A tryptophan near the end of the chain is the most distinctive residue of this site on a bacterial four-helix bundle protein. It lies in a loop just beyond the last helix, among hydrophobic side chains and scattered lysines.

Target sequence: MYKTFNQMPIWKQAMNISMKVFKLSDKLPRKEDYGLTSQVRRSANSIGANIAEGFGRKHLKDKKNFYIFARGSVNETIHHLIYGVNIGYFNEDTVDKLIQEIKCLIYEINKVVKTLENWKPKI

Starting binder sequence: DDDILKEIEDALDEAAALLKAMKKSDDPDEVDEAEFQFLMMLLEFANLVKDFTGDPDEADALMASIENKDPEEIIKAMKKYAKKFKKKKQ

The binder, a 90-residue miniprotein, meets the target mainly through its second helix, touching that tryptophan, Trp119, and reaching across to the target's Met1 and Tyr2. All structures and binding outcomes here come from computation, and none has been measured. Each mutant carries one replacement in the running best, initially the starting binder.

## Lys50→Arg

Our calculations indicate that Lys50→Arg is neutral toward complex formation. Lys50, on the binder's second helix, sits near the like charge of the target's Lys111. Arginine adds a salt bridge to the target's Glu108 but remains close to Lys111, so repulsion may offset the gain. Lysine stays.

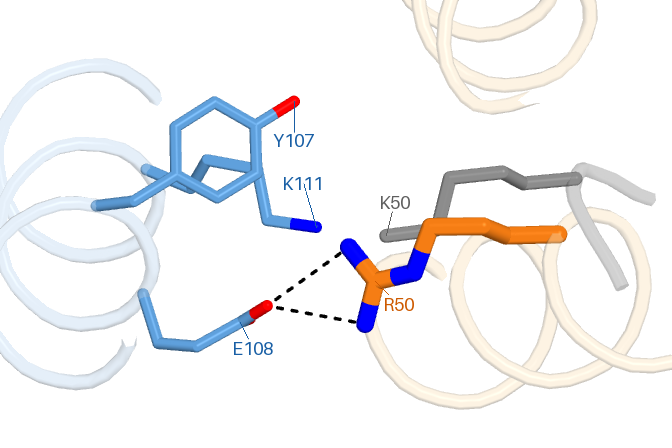
Lys50→Arg beside the target's Tyr107, Glu108 and Lys111, with the old side chain gray, the new one orange and target residues blue. The close-ups each come from a single predicted structure, whose polar contacts are dashed; only those that persist from model to model count as bonds in the text.

## Gln37→Asp

The Gln37→Asp mutant's predicted affinity decreases. Gln37, also on the second helix, rests against the target's Met1 and Tyr2 and hydrogen-bonds to the Tyr2 backbone. With aspartate, no reliable bound arrangement emerges. The shorter, charged side chain probably cannot reproduce that fit, and glutamine is kept.

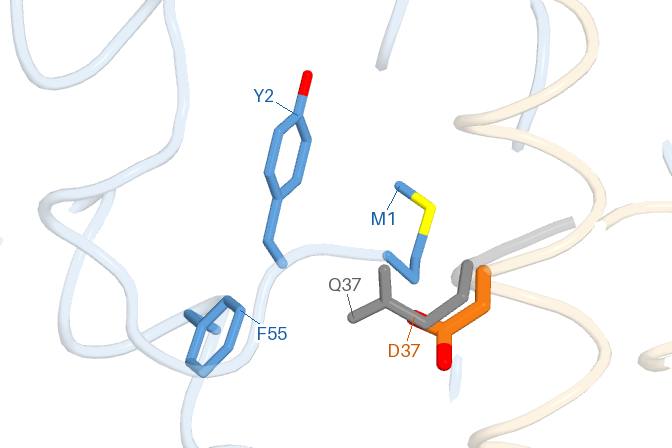
Gln37→Asp with the target's Met1, Tyr2 and Phe55.

## Glu44→Arg

Swapping in Glu44→Arg is expected to make a much stronger binder. This second-helix position only grazes the target's Tyr2, with either side chain, while the binder's Asn47 gains a hydrogen bond to the target's Glu108. Reversing the charge may ease the approach to Glu108, but the contacts do not explain so large an effect. The mutant becomes the running best.

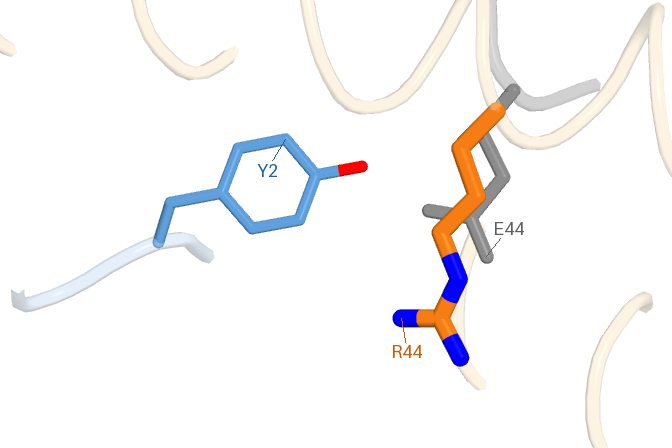
Glu44→Arg near the target's Tyr2.

## Phe36→Leu

Once Phe36→Leu is made, the modelled interaction is severely undermined. Phe36, midway along the second helix, nestles among the target's Phe55, Leu60, Lys63 and Tyr67. The leucine mutant has no dependable placement on the target. Leucine is hydrophobic too, so the ring's size and flat shape probably matter. Phenylalanine remains.

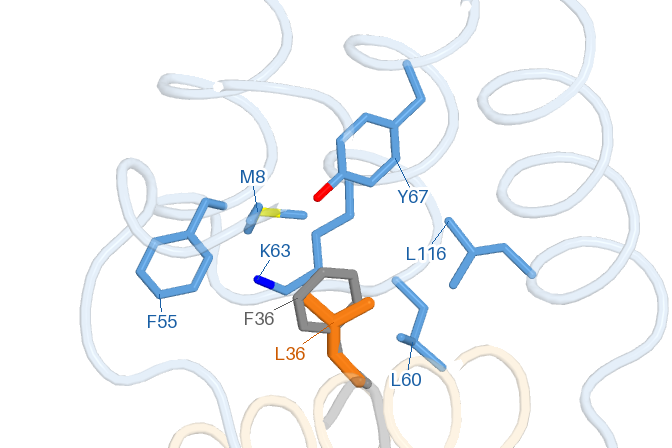
Phe36→Leu among the target's Met8, Phe55, Leu60, Lys63, Tyr67 and Leu116.

## Gln37→Asn

Gln37→Asn likely gives a poorer binder than the running best, by prediction. Asparagine keeps the hydrogen bond to the target's Tyr2 backbone and the contact with Met1, but no longer packs against Tyr2. Elsewhere, the binder's Glu33 loses its salt bridge to the target's Lys63, and new contacts with the target's Leu116 and Trp119 do not compensate. Aspartate and asparagine are both one carbon shorter than glutamine, which suggests that reach matters. Gln37 stays.

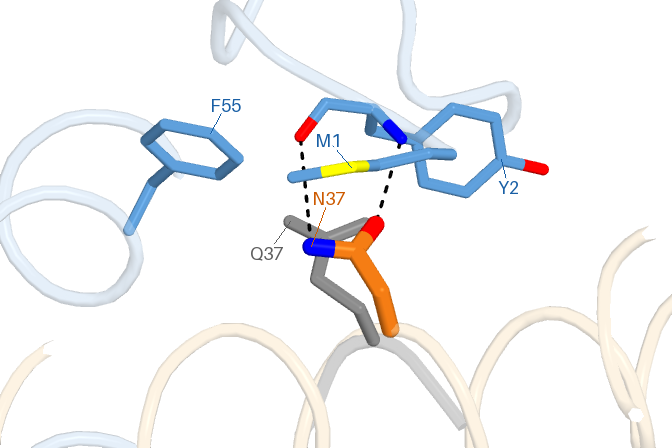
Gln37→Asn with the target's Met1, Tyr2 and Phe55.

## Asp29→Trp

The calculations indicate that Asp29→Trp disfavors complex formation. Asp29, at the start of the second helix, touches the target's Lys58 and forms a salt bridge with it. Tryptophan keeps the contact but cannot pair with the charge. That loss seems to outweigh added packing between the binder's Leu43 and the target's Thr115, and aspartate is retained.

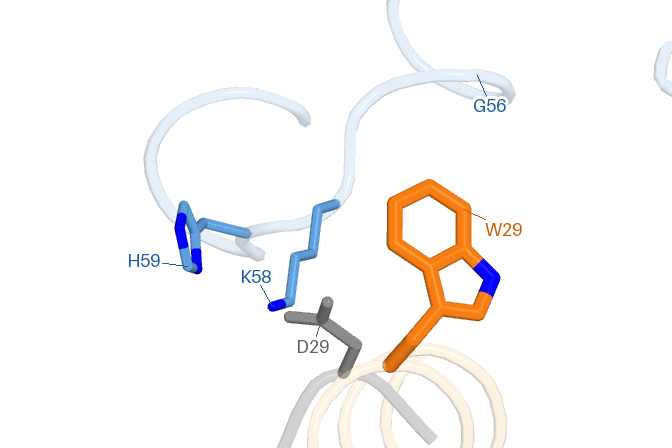
Asp29→Trp beside the target's Gly56, Lys58 and His59.

## Glu35→Phe

The Glu35→Phe mutant's computed affinity is maintained. Glu35, on the second helix, lies against the target's Leu60 and Trp119, whereas phenylalanine contacts Thr115, Leu116 and Trp119. The binder's Leu39 shifts toward the target's Val112 and Leu116, both it and Phe38 lose touch with Trp119, and Asp32 loses its hydrogen bond to the target's His59. Gains and losses apparently cancel, and the running best is unchanged.

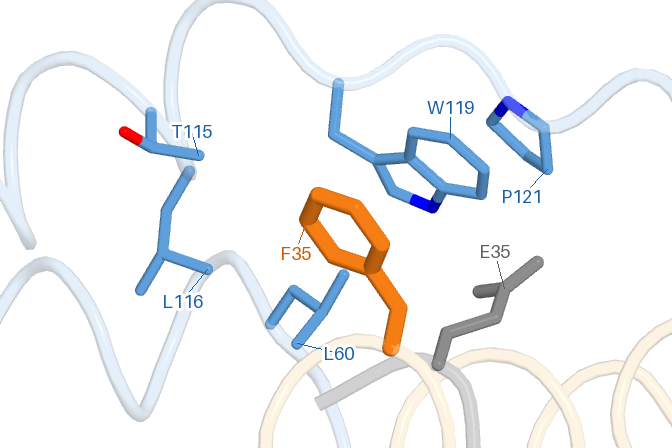
Glu35→Phe with the target's Leu60, Thr115, Leu116, Trp119 and Pro121.

## Glu35→Arg

Introducing Glu35→Arg is predicted to leave a weaker binder. Arginine touches the target's Leu60 but not Trp119, and the bond from the binder's Asp32 to the target's His59 again disappears. The binder's fourth helix gains contacts with the target's Trp119 and Pro121, but these seemingly fail to replace what position 35 gives up. Glutamate stays.

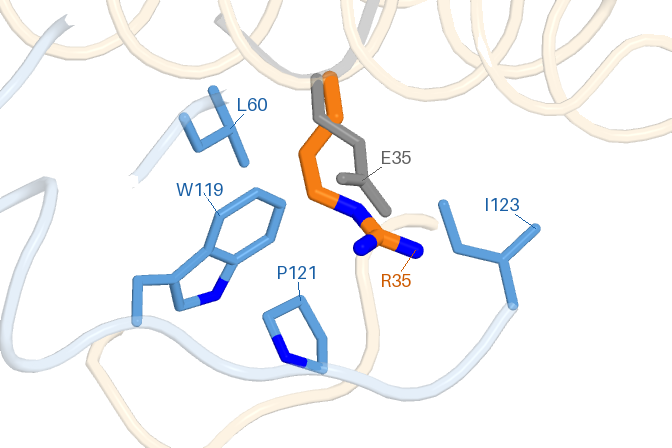
Glu35→Arg with the target's Leu60, Trp119, Pro121 and Ile123.

## Asp32→Glu

With Asp32→Glu, the modelled interaction is strengthened. Asp32, early in the second helix, offers only a hydrogen bond to the target's His59. Glutamate keeps it, packs against His59 and Leu60, and bonds to the Leu60 backbone. The extra carbon appears to bring the side chain snugly against the target, although the binder's Asp70 loses contact with the target's Lys122. This mutant is the new running best.

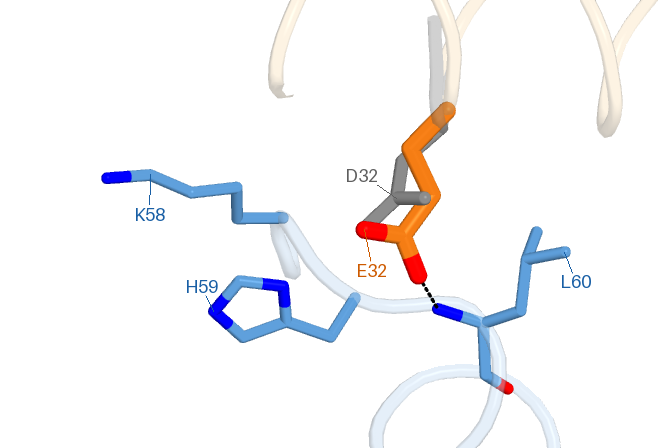
Asp32→Glu beside the target's Lys58, His59 and Leu60.

## Glu35→Tyr

Glu35→Tyr is expected to bind less well than the running best, in which Glu35 packs only against the target's Trp119. Tyrosine also reaches Leu60, Lys120 and Pro121 and hydrogen-bonds to the backbone of Trp119 and Lys120. Around Trp119, the binder's Leu42 and Met63 replace its Phe38 and Pro71. As with phenylalanine, a ring here seems to rearrange the packing without improving it, though the contacts do not show why tyrosine is worse than glutamate. The replacement is dropped.

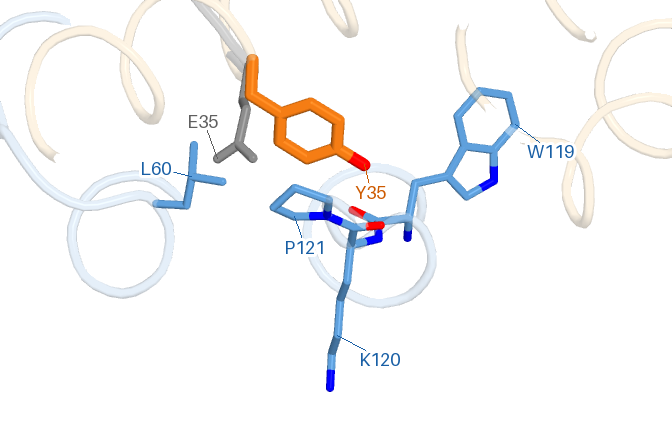
Glu35→Tyr with the target's Leu60, Trp119, Lys120 and Pro121.

## Glu32→Val

Our calculations find Glu32→Val neutral toward complex formation. Valine gives up glutamate's hydrogen bonds but still packs against the target's His59 and Leu60. Meanwhile the binder's Glu35 gains a hydrogen bond to the target's Trp119, and its Phe36 loses contact with the target's Phe55. Glutamate and valine share packing that aspartate lacked, so this may count for more than the hydrogen bonds. Glu32 is kept.

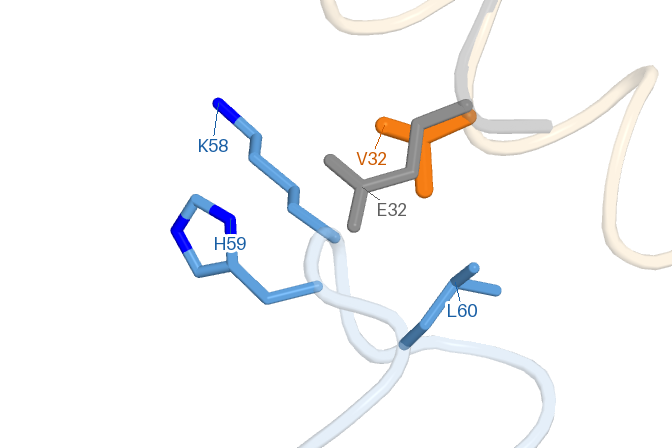
Glu32→Val beside the target's Lys58, His59 and Leu60.

## Phe36→Met

The Phe36→Met mutant's predicted affinity falls sharply. Phenylalanine's packing against the target's Phe55, Leu60, Lys63 and Tyr67 gives way to a complex that cannot be modelled with confidence. Neither flexible methionine nor branched leucine substitutes for it, strengthening the inference that this hollow needs a broad aromatic ring. Phe36 stays.

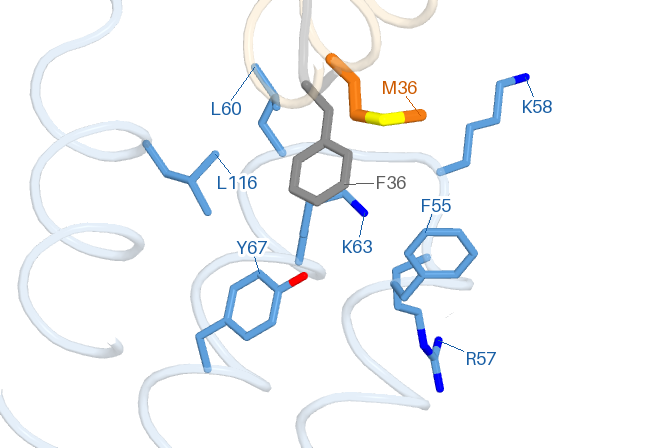
Phe36→Met among the target's Phe55, Leu60, Lys63, Tyr67 and Leu116.

## Leu39→Ile

Swapping in Leu39→Ile is predicted to give a stronger binder. Both side chains pack against the target's Thr115 and Trp119 from the second helix, so the differences lie elsewhere. The binder's Met22 now meets the target's Ile123, its Glu35 hydrogen-bonds to Trp119, and its Glu67 forms a salt bridge with Lys114. The binder's Lys50 also escapes the like charge of the target's Lys111, though Phe36 loses the target's Tyr67. Branching closer to the backbone may subtly reseat the helix. The mutant becomes the running best.

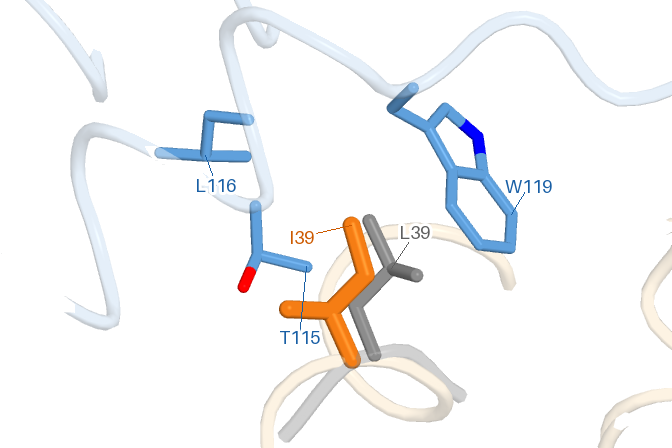
Leu39→Ile with the target's Thr115, Leu116 and Trp119.

## Lys89→Asn

Once Lys89→Asn is made, the computed interaction is preserved. Neither side chain, at the end of the binder's fourth helix, makes lasting contact with the target, which probably explains the indifference. The binder's Lys23 loses contact with the target's Ile123 at no evident cost. Lysine is retained.

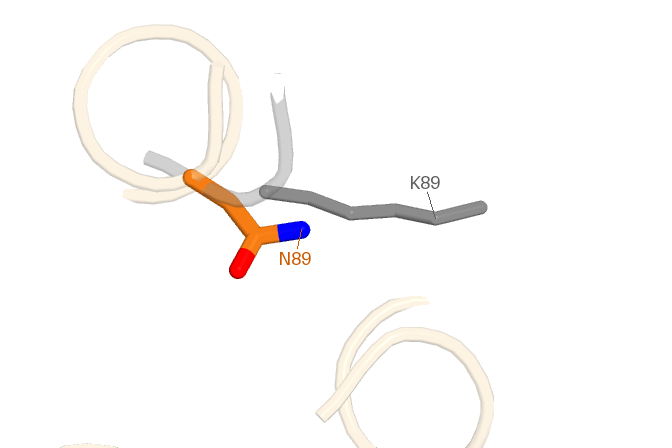
Lys89→Asn, with no target residue near enough to be drawn.

## Leu18→Val

Leu18→Val is predicted to be a poorer binder than the running best. Leu18, on the first helix, only brushes the target's Met1, while valine packs against it. However, the binder's Lys23, Glu67 and Asp70 lose their respective links to the target's Ile123, Lys114 and Lys122 backbone. The smaller side chain may alter how the binder's own helices fit together. Leucine stays.

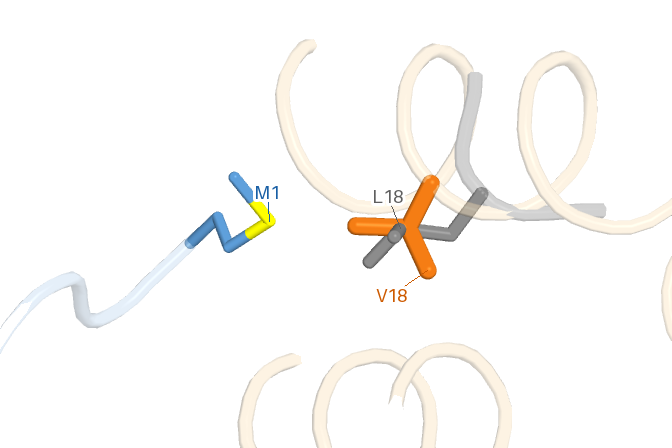
Leu18→Val near the target's Met1.

## Met40→Asp

The calculations indicate that Met40→Asp strongly disfavors complex formation. Met40, on the second helix, lies against the target's Tyr2 and Val112, and the aspartate mutant yields no trustworthy complex. A short carboxylate would probably leave this hydrophobic patch unfilled while shedding water with no charged partner in return. Methionine is kept.

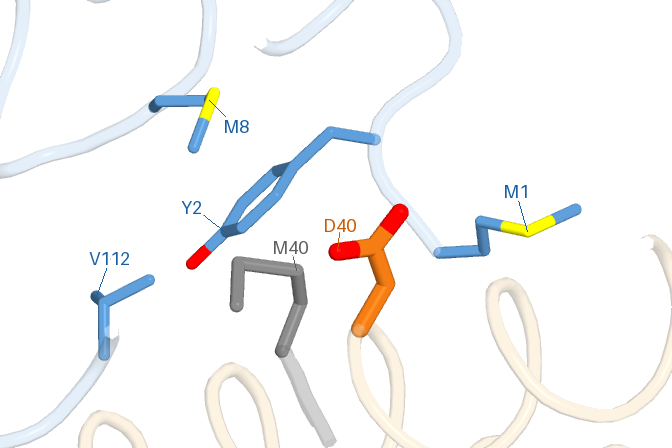
Met40→Asp with the target's Met1, Tyr2, Met8 and Val112.

## What the target wants

The best design overall carries Glu44→Arg, Asp32→Glu and Leu39→Ile. Its interface is modelled confidently, and it is predicted to bind far better than the starting binder.

Final binder sequence: DDDILKEIEDALDEAAALLKAMKKSDDPDEVEEAEFQFIMMLLRFANLVKDFTGDPDEADALMASIENKDPEEIIKAMKKYAKKFKKKKQ

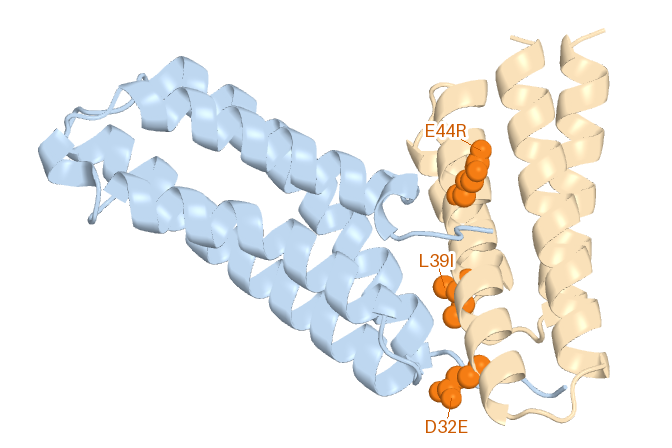
The whole final complex, with the target pale blue, the binder pale orange and the side chains that differ from the start as orange spheres.

The predictions favor an interface carried by the binder's second helix. At its center, they call for phenylalanine at 36 against the target's Phe55, Leu60 and Lys63, hydrophobic methionine at 40 against Tyr2 and Val112, and isoleucine at 39 against Thr115 and Trp119. Around these, they favor glutamine at 37 to reach Tyr2, an acid at 29 for Lys58, and a side chain at 32, glutamate or valine, that packs against His59 and Leu60. Arginine is strongly preferred to glutamate at 44, for reasons that remain uncertain.

The predictions argue against removing the ring at 36, putting an acid at 40, shortening the side chain at 37 or 18, and giving up the salt bridge at 29. At 35, phenylalanine is tolerated, but arginine and tyrosine are best avoided: extra contacts near the target's Trp119 help little if they displace those already there.